# Tuning a nanobody against 4-carboxymuconolactone decarboxylase

The target was 4-carboxymuconolactone decarboxylase from Pseudomonadota.

Target sequence: MNSEMFNKGLSKRRKVLGDEYVDKALATADEFGADLQKLITEYAWGEVWNKEALSDKERSMINLGMISALNRPHELELHIKGALNNGLTKEQIKDIFLQVTVYCGAPAGIDSMRIARKVFKELNI

Starting nanobody, numbered sequentially along the chain: EVQLVESGGGLVQAGGSLRLSCVASGITSRSIYMAWYRQPPGNERDWVATIFTSDKAYADSVKGRFTVSRDNAKNTLYLQMNSLEPEDTATYYCWDGTNKIWGQGTLVTVSS

Structure prediction before any mutation:
Amino acid sequence: MNSEMFNKGLSKRRKVLGDEYVDKALATADEFGADLQKLITEYAWGEVWNKEALSDKERSMINLGMISALNRPHELELHIKGALNNGLTKEQIKDIFLQVTVYCGAPAGIDSMRIARKVFKELNI
Amino acid sequence: EVQLVESGGGLVQAGGSLRLSCVASGITSRSIYMAWYRQPPGNERDWVATIFTSDKAYADSVKGRFTVSRDNAKNTLYLQMNSLEPEDTATYYCWDGTNKIWGQGTLVTVSS
Repeated sequence: MNSEMFNKGLSKRRKVLGDEYVDKALATADEFGADLQKLITEYAWGEVWNKEALSDKERSMINLGMISALNRPHELELHIKGALNNGLTKEQIKDIFLQVTVYCGAPAGIDSMRIARKVFKELNI
Repeated sequence: EVQLVESGGGLVQAGGSLRLSCVASGITSRSIYMAWYRQPPGNERDWVATIFTSDKAYADSVKGRFTVSRDNAKNTLYLQMNSLEPEDTATYYCWDGTNKIWGQGTLVTVSS
């Protein structure tokens, strides 16, 4: 990948997840983690998130479902915050996790609801 | 003690150019993540440009006009600003994300 893809990816990542989280993610990367952060920024954000068939909002909805089903609580917390930043409502987030409950199992849905409540409390919403 | 000192700011006419420098002193480890931010009068700090390892990224508002670079031998981060517009008026800050240190800032004023 090249600097053009990194730039495109970083701009999108900041737009969706917010500057604070992106700065923290990049700042915590050392030489061990730098290649992973570059890959995430270029591949996920520069390439996939910049395709036009789905909006940022729709992509956040998809990510919440997938991350919930894969049982990745740290990433789920981040992407709930990103989804809210992208304009998803608490009701939409609830409906996504209800769908996860039916298709992926109740434990996944229950854990995801708990994480969402934590995020809503932290944001006073 | 690690410190960042910005310089090169000043008054410039619209369409002009400036080169900002950010000199690091007391640095003991290689900085992986460095950035430029700016704070327009009465506003919050805005991201301008990033160097992460060897990769560069720019905010949409400056892409094509600004270039970030660094000289590791001099421990210096640069921001070349071309085709300056009055909207670029701000205090520009150097940020070392690896060491979590801000510079003091350098004022850039672009007159119409």

All structures and binding outcomes here were predicted by computation, and none was measured.

## Step 1. Gly97 to Lys

After the mutation of Gly97 to Lys in CDR3, the binder was predicted to bind more loosely than the starting design, which served as the first reference. Lysine put a long, charged side chain where there had been none. Neither sequence could be placed reliably on the target, so no contact could account for the difference.

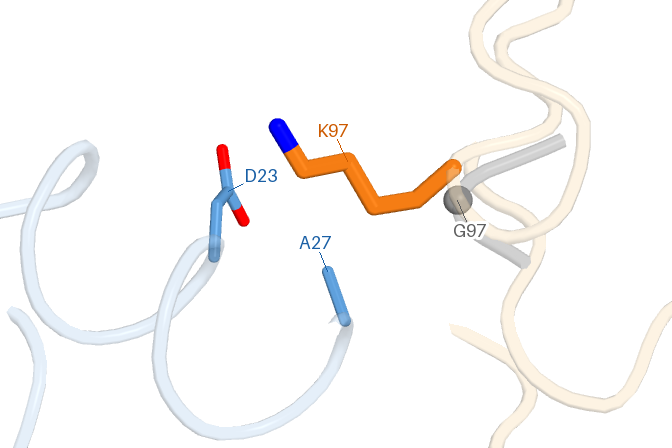
Gly97 to Lys with target Asp23 and Ala27, showing the old residue in gray, the new one in orange and the target's residues in blue. Throughout, dashed lines are the polar contacts of just the one model drawn; the discussion ignores those that don't recur across predictions.

## Step 2. Gly97 to Met

For the Gly97 to Met variant, the predicted strength of binding shrank, and the reference was kept. Its position on the target was again uncertain. Since a charged and a nonpolar side chain both fared worse, glycine's small size or flexibility may have mattered here.

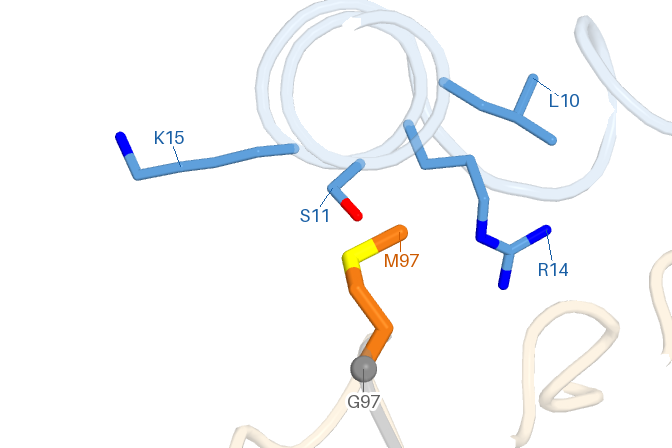
Gly97 to Met, with the old binder laid onto the new pose, and target Leu10, Ser11, Arg14 and Lys15.

## Step 3. Thr53 to Arg

Changing Thr53 to Arg in CDR2 raised the predicted affinity, and the variant became the reference. A well-defined complex now emerged, in which Arg53 formed salt bridges with target Glu31 and Asp35 and rested against Ala34. Threonine is short and neutral, whereas arginine has the reach and positive charge to pair with two acids, which probably helped anchor the binder.

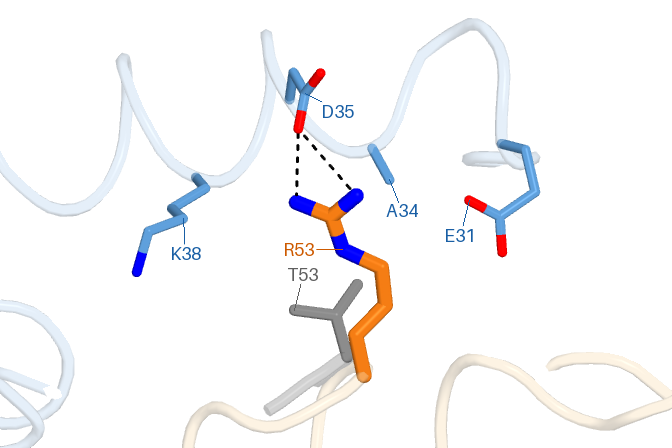
Thr53 to Arg with target Glu31, Ala34, Asp35 and Lys38.

## Step 4. Ile32 to Leu

With Ile32 changed to Leu in CDR1, modelled binding was about equal to that of the reference, which stayed in place. Isoleucine had lain against target Ala29 and Asp30, while leucine met only Asp30. The Ala29 contact seemed dispensable when a side chain of the same size and character took over.

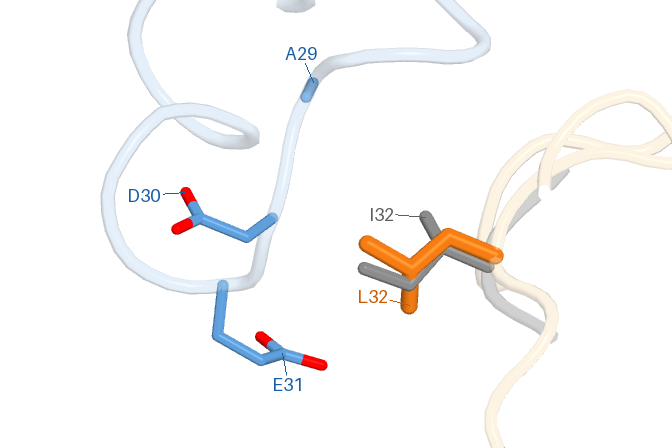
Ile32 to Leu with target Ala29, Asp30 and Glu31.

## Step 5. Phe52 to Ala

Predicted affinity for the Phe52 to Ala variant went down, and this CDR2 mutation was dropped. The phenylalanine ring had nestled among target Phe6, Leu26, Ala29, Ala34 and Gln37, a largely nonpolar patch. With alanine, the binder no longer settled into a dependable position, probably because a methyl group covered too little of that surface.

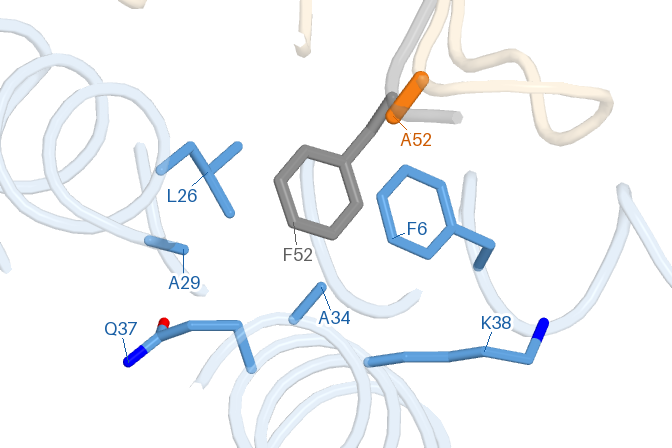
Phe52 to Ala, with the variant laid onto the earlier design's pose, and target Phe6, Leu26, Ala29, Ala34, Gln37 and Lys38.

## Step 6. Ile32 to Pro

After Ile32 to Pro, the binder was expected to hold the target less tightly, so isoleucine stayed. Proline gave up the packing on target Asp30 and only grazed Ala29. Binder Arg53 also lost its salt bridge to target Glu31, suggesting that a change in CDR1 could unsettle a contact made by CDR2.

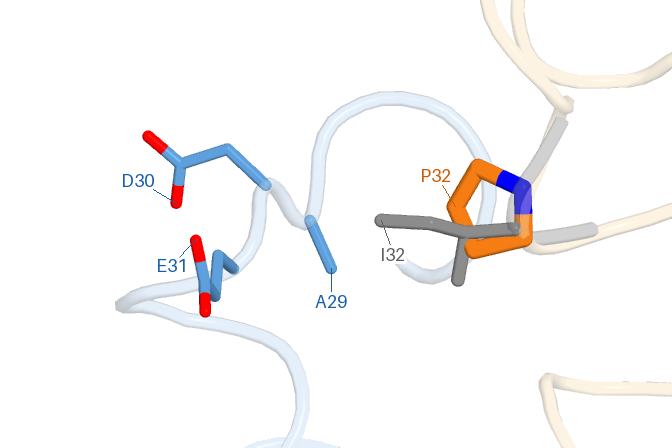
Ile32 to Pro with target Ala29, Asp30 and Glu31.

## Step 7. Tyr58 to Trp

For the Tyr58 to Trp variant in CDR2, the expected strength of binding persisted, and the reference was unchanged. Both residues hydrogen-bonded to target Asn7 through their backbone, an interaction that needs no particular side chain. The larger tryptophan also leaned on Asn7, but this extra contact brought no evident benefit.

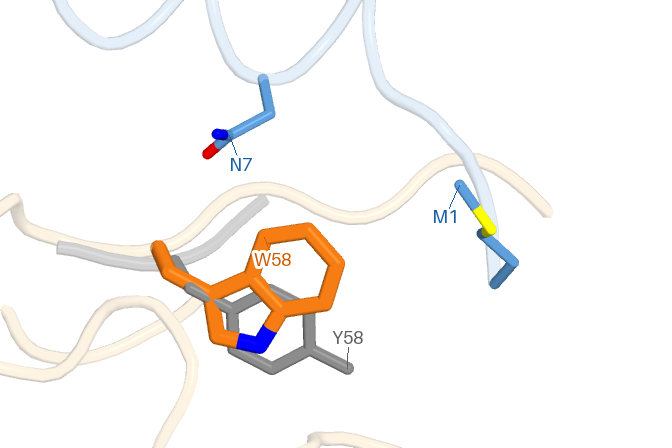
Tyr58 to Trp with target Met1 and Asn7.

## Step 8. Phe52 to Leu

Changing Phe52 to Leu left predicted affinity about level, and phenylalanine was retained. Leucine kept target Phe6 and Gln37 and reached Lys38, but let go of Leu26, Ala29 and Ala34. Elsewhere, binder Tyr33 lost its hydrogen bond to target Arg14 and its packing on Asp23, and binder Arg53 came away from target Ala34. Leucine's nonpolar bulk may have sufficed where alanine's did not, although the contacts did not explain why these losses cost so little.

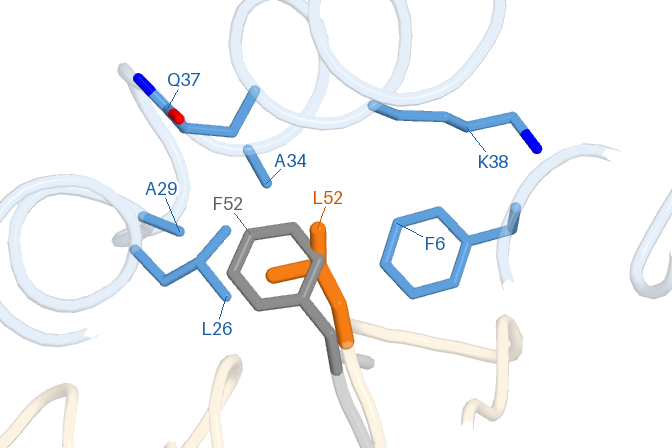
Phe52 to Leu with target Phe6, Leu26, Ala29, Ala34, Gln37 and Lys38.

## Step 9. Lys100 to Gln

With Lys100 changed to Gln in CDR3, modelled binding surpassed that of the reference, and the mutation was carried forward alongside Arg53. Lysine had only brushed target Thr28, and glutamine only brushed Ala27. The mutation removed a positive charge at the rim of the interface, but such faint contacts offered no clear reason for the gain.

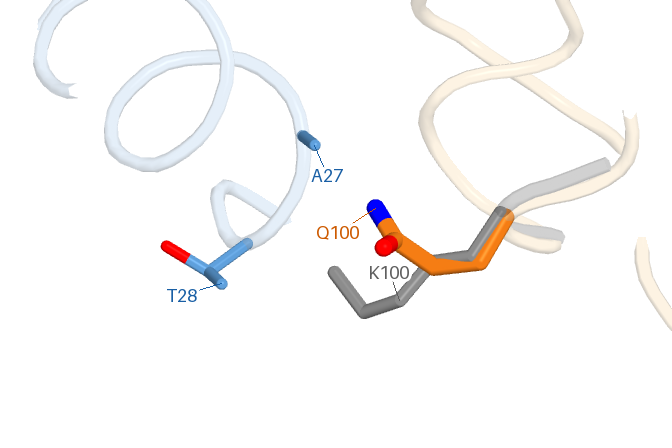
Lys100 to Gln with target Ala27 and Thr28.

## Step 10. Phe52 to Met

Predicted affinity for the Phe52 to Met variant fell, and the reference stood. Methionine touched target Phe6, Gln37 and Lys38, leaving Leu26, Ala29 and Ala34, while binder Arg53 lost its packing on target Ala34. The tolerated leucine had touched the same residues, so contacts alone could not separate the two. Methionine's more flexible chain may have been costlier to hold in place.

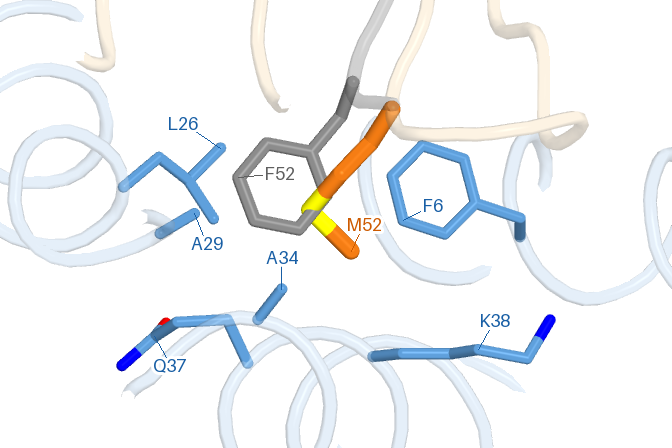
Phe52 to Met with target Phe6, Leu26, Ala29, Ala34, Gln37 and Lys38.

## Step 11. Ile32 to Val

After Ile32 to Val, the binder was predicted to bind more weakly, and the mutation was set aside. Isoleucine in this reference lay against target Asp30, while valine met both Asp30 and Glu31. Farther away, the backbone of binder Lys56 gained a hydrogen bond to target Ser3, but binder Asp55 lost its packing on target Lys38, and binder Lys63 its salt bridge to target Glu4. The smaller side chain may have shifted how the binder sat, though these mixed changes gave no clear cause.

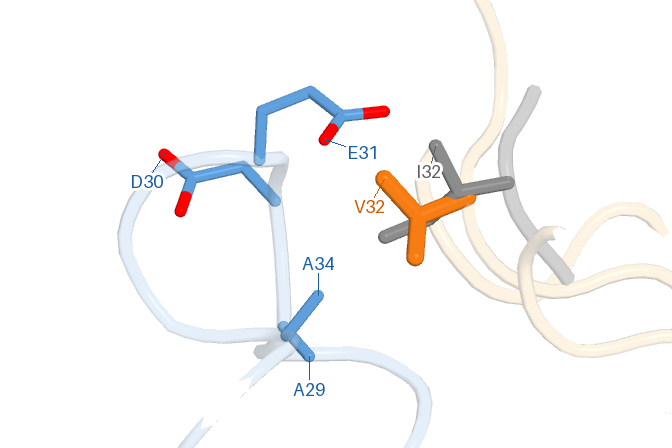
Ile32 to Val with target Ala29, Asp30, Glu31 and Ala34.

## Step 12. Lys56 to Tyr

For the Lys56 to Tyr variant in CDR2, the predicted strength of binding grew, making it the new reference. Lysine had merely skimmed target Ser3, Phe6 and Asn7. Tyrosine lay against Met1 and Ser3 and hydrogen-bonded to Ser3 through its backbone, and binder Asp55 gained a hydrogen bond to the same serine.

The broad ring probably gave the target's N-terminus a better surface to settle on. The Asp55 packing and Lys63 salt bridge lost in step 11 disappeared here too, so losing them did not by itself decide an outcome.

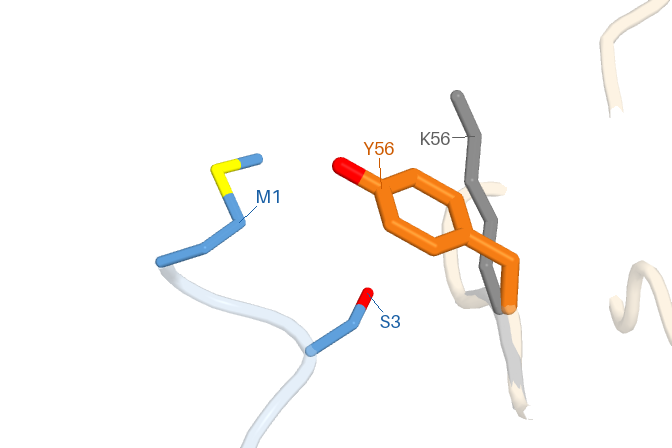
Lys56 to Tyr with target Met1 and Ser3.

## Step 13. Thr98 to Lys

Changing Thr98 to Lys in CDR3 improved predicted binding, and the mutation joined the reference. Threonine had made glancing contact with target Ala27, lysine had no consistent partner, and binder Phe52 lost its packing on target Ala29. The contacts did not explain the gain. Long-range attraction to acidic residues on this face of the target was one possibility, although added positive charge had not helped at position 97.

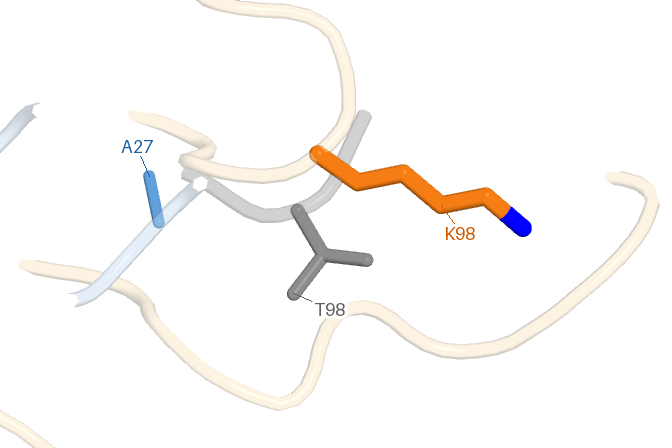
Thr98 to Lys with target Ala27.

## Step 14. Arg53 to Tyr

With Arg53 changed to Tyr, modelled binding was far weaker than that of the reference, so arginine stayed. Tyrosine still rested on target Ala34, but its neutral ring could not replace the salt bridges to Glu31 and Asp35. Binder Phe52 regained target Ala29, while binder Tyr37 lost its packing on target Asp23 and binder Thr50 its hydrogen bond to target Arg14. Together with step 3, this suggested that charge pairing here steadied the wider interface.

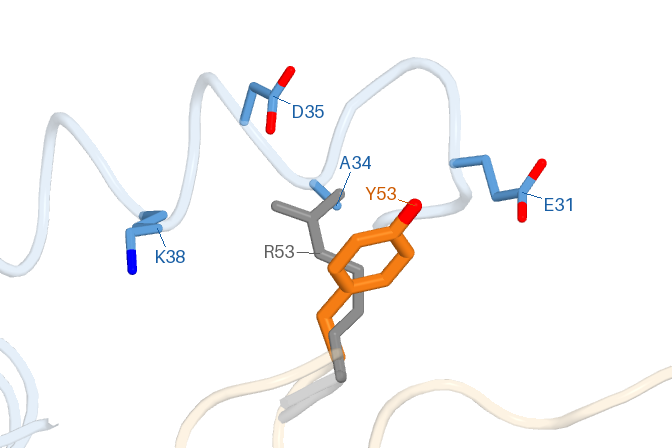
Arg53 to Tyr with target Glu31, Ala34, Asp35 and Lys38.

## Step 15. Ile32 to Trp

Predicted affinity for the Ile32 to Trp variant declined, and the reference held. Isoleucine now lay against target Asp30 and Glu31. Tryptophan kept Asp30, reached Ala27 and hydrogen-bonded to the backbone of Leu26, but it left Glu31, and binder Arg53 lost its salt bridge to that residue, as it had with proline. Only leucine had matched isoleucine, which suggested that size and shape mattered more here than additional contacts.

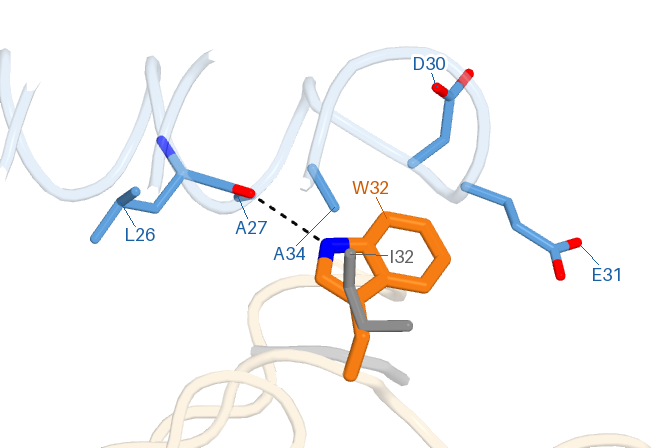
Ile32 to Trp with target Leu26, Ala27, Asp30, Glu31 and Ala34.

## Step 16. Asp55 to Pro

After Asp55 to Pro in CDR2, the binder was expected to bind far more loosely, and the mutation was discarded. Aspartate had formed a salt bridge with target Lys38, hydrogen-bonded to Ser3 and packed against Phe6, despite the like-charged Glu42 nearby. The proline variant could not be placed reliably on the target. Proline both removed the carboxylate and constrained the backbone, and either effect could have been responsible.

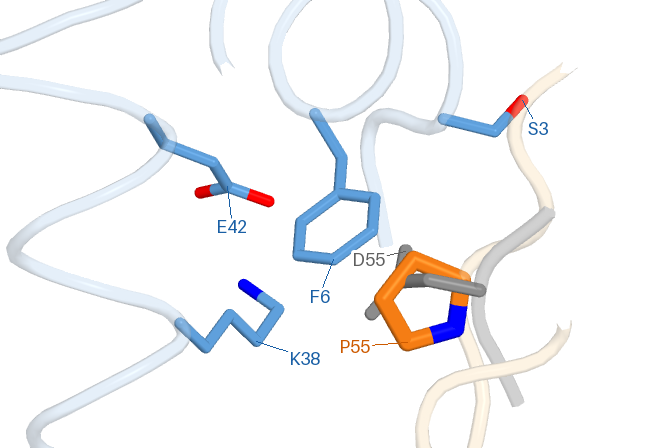
Asp55 to Pro with target Ser3, Phe6, Lys38 and Glu42.

## Step 17. Tyr33 to His

For the Tyr33 to His variant in CDR1, the computed strength of binding diminished, and tyrosine was kept. Tyrosine had hydrogen-bonded to target Arg14 and Asp23 while lying against Asp23, Leu26 and Ala27. Histidine kept only the packing on Asp23 and Leu26, although binder Phe52 recovered target Ala29. The shorter side chain probably could not reach the polar partners of tyrosine's hydroxyl.

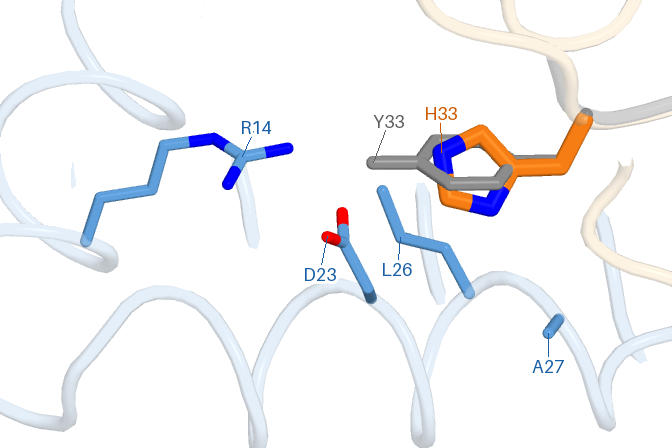
Tyr33 to His with target Arg14, Asp23, Leu26 and Ala27.

## The resulting design

The best design was the reference established in step 13, carrying Thr53 to Arg, Lys56 to Tyr, Thr98 to Lys and Lys100 to Gln. It was predicted to bind far better than the starting nanobody, with a confidently modelled interface.

Final sequence: EVQLVESGGGLVQAGGSLRLSCVASGITSRSIYMAWYRQPPGNERDWVATIFRSDYAYADSVKGRFTVSRDNAKNTLYLQMNSLEPEDTATYYCWDGKNQIWGQGTLVTVSS

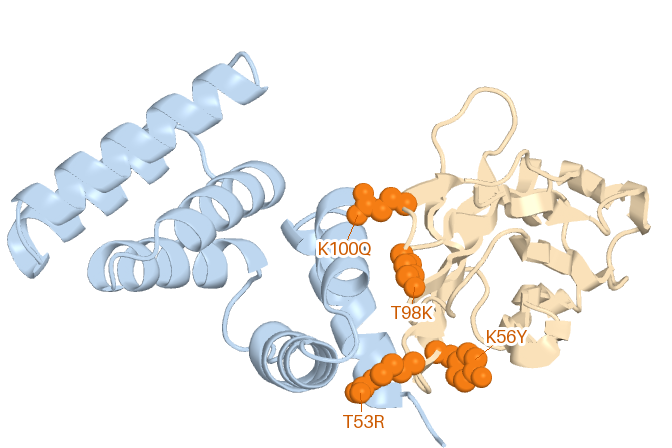
The whole final complex, with the target in pale blue, the binder in pale orange and the side chains that differ from the start as orange spheres.

## What this target wants from a binder

The predictions favored a binder that gripped a mostly helical surface, chiefly through CDR2. Position 53 called for a long, positive side chain to pair with target Glu31 and Asp35. Position 52 needed nonpolar bulk against target Phe6 and its neighbors, supplied by phenylalanine or leucine. Aspartate at 55 suited target Lys38 and Ser3, and tyrosine was preferred to lysine at 56, whose backbone also bonded to Ser3.

In CDR1, the predictions favored isoleucine or leucine at 32, beside target Asp30, and tyrosine at 33, bridging target Arg14 and Asp23. Binder Tyr37, Trp47, Thr50, Ala57 and Trp95 supplied further contacts around target Leu10, Arg14 and Asp23, but were never varied. Lys98 and Gln100 in CDR3 were favored for reasons their contacts did not reveal.

The models argued against a neutral residue at 53, alanine or methionine at 52, proline at 32 or 55, valine or tryptophan at 32, histidine at 33 and, less certainly, long side chains at 97. Extra contacts alone were a poor guide to predicted affinity, especially when they came at the expense of an existing salt bridge.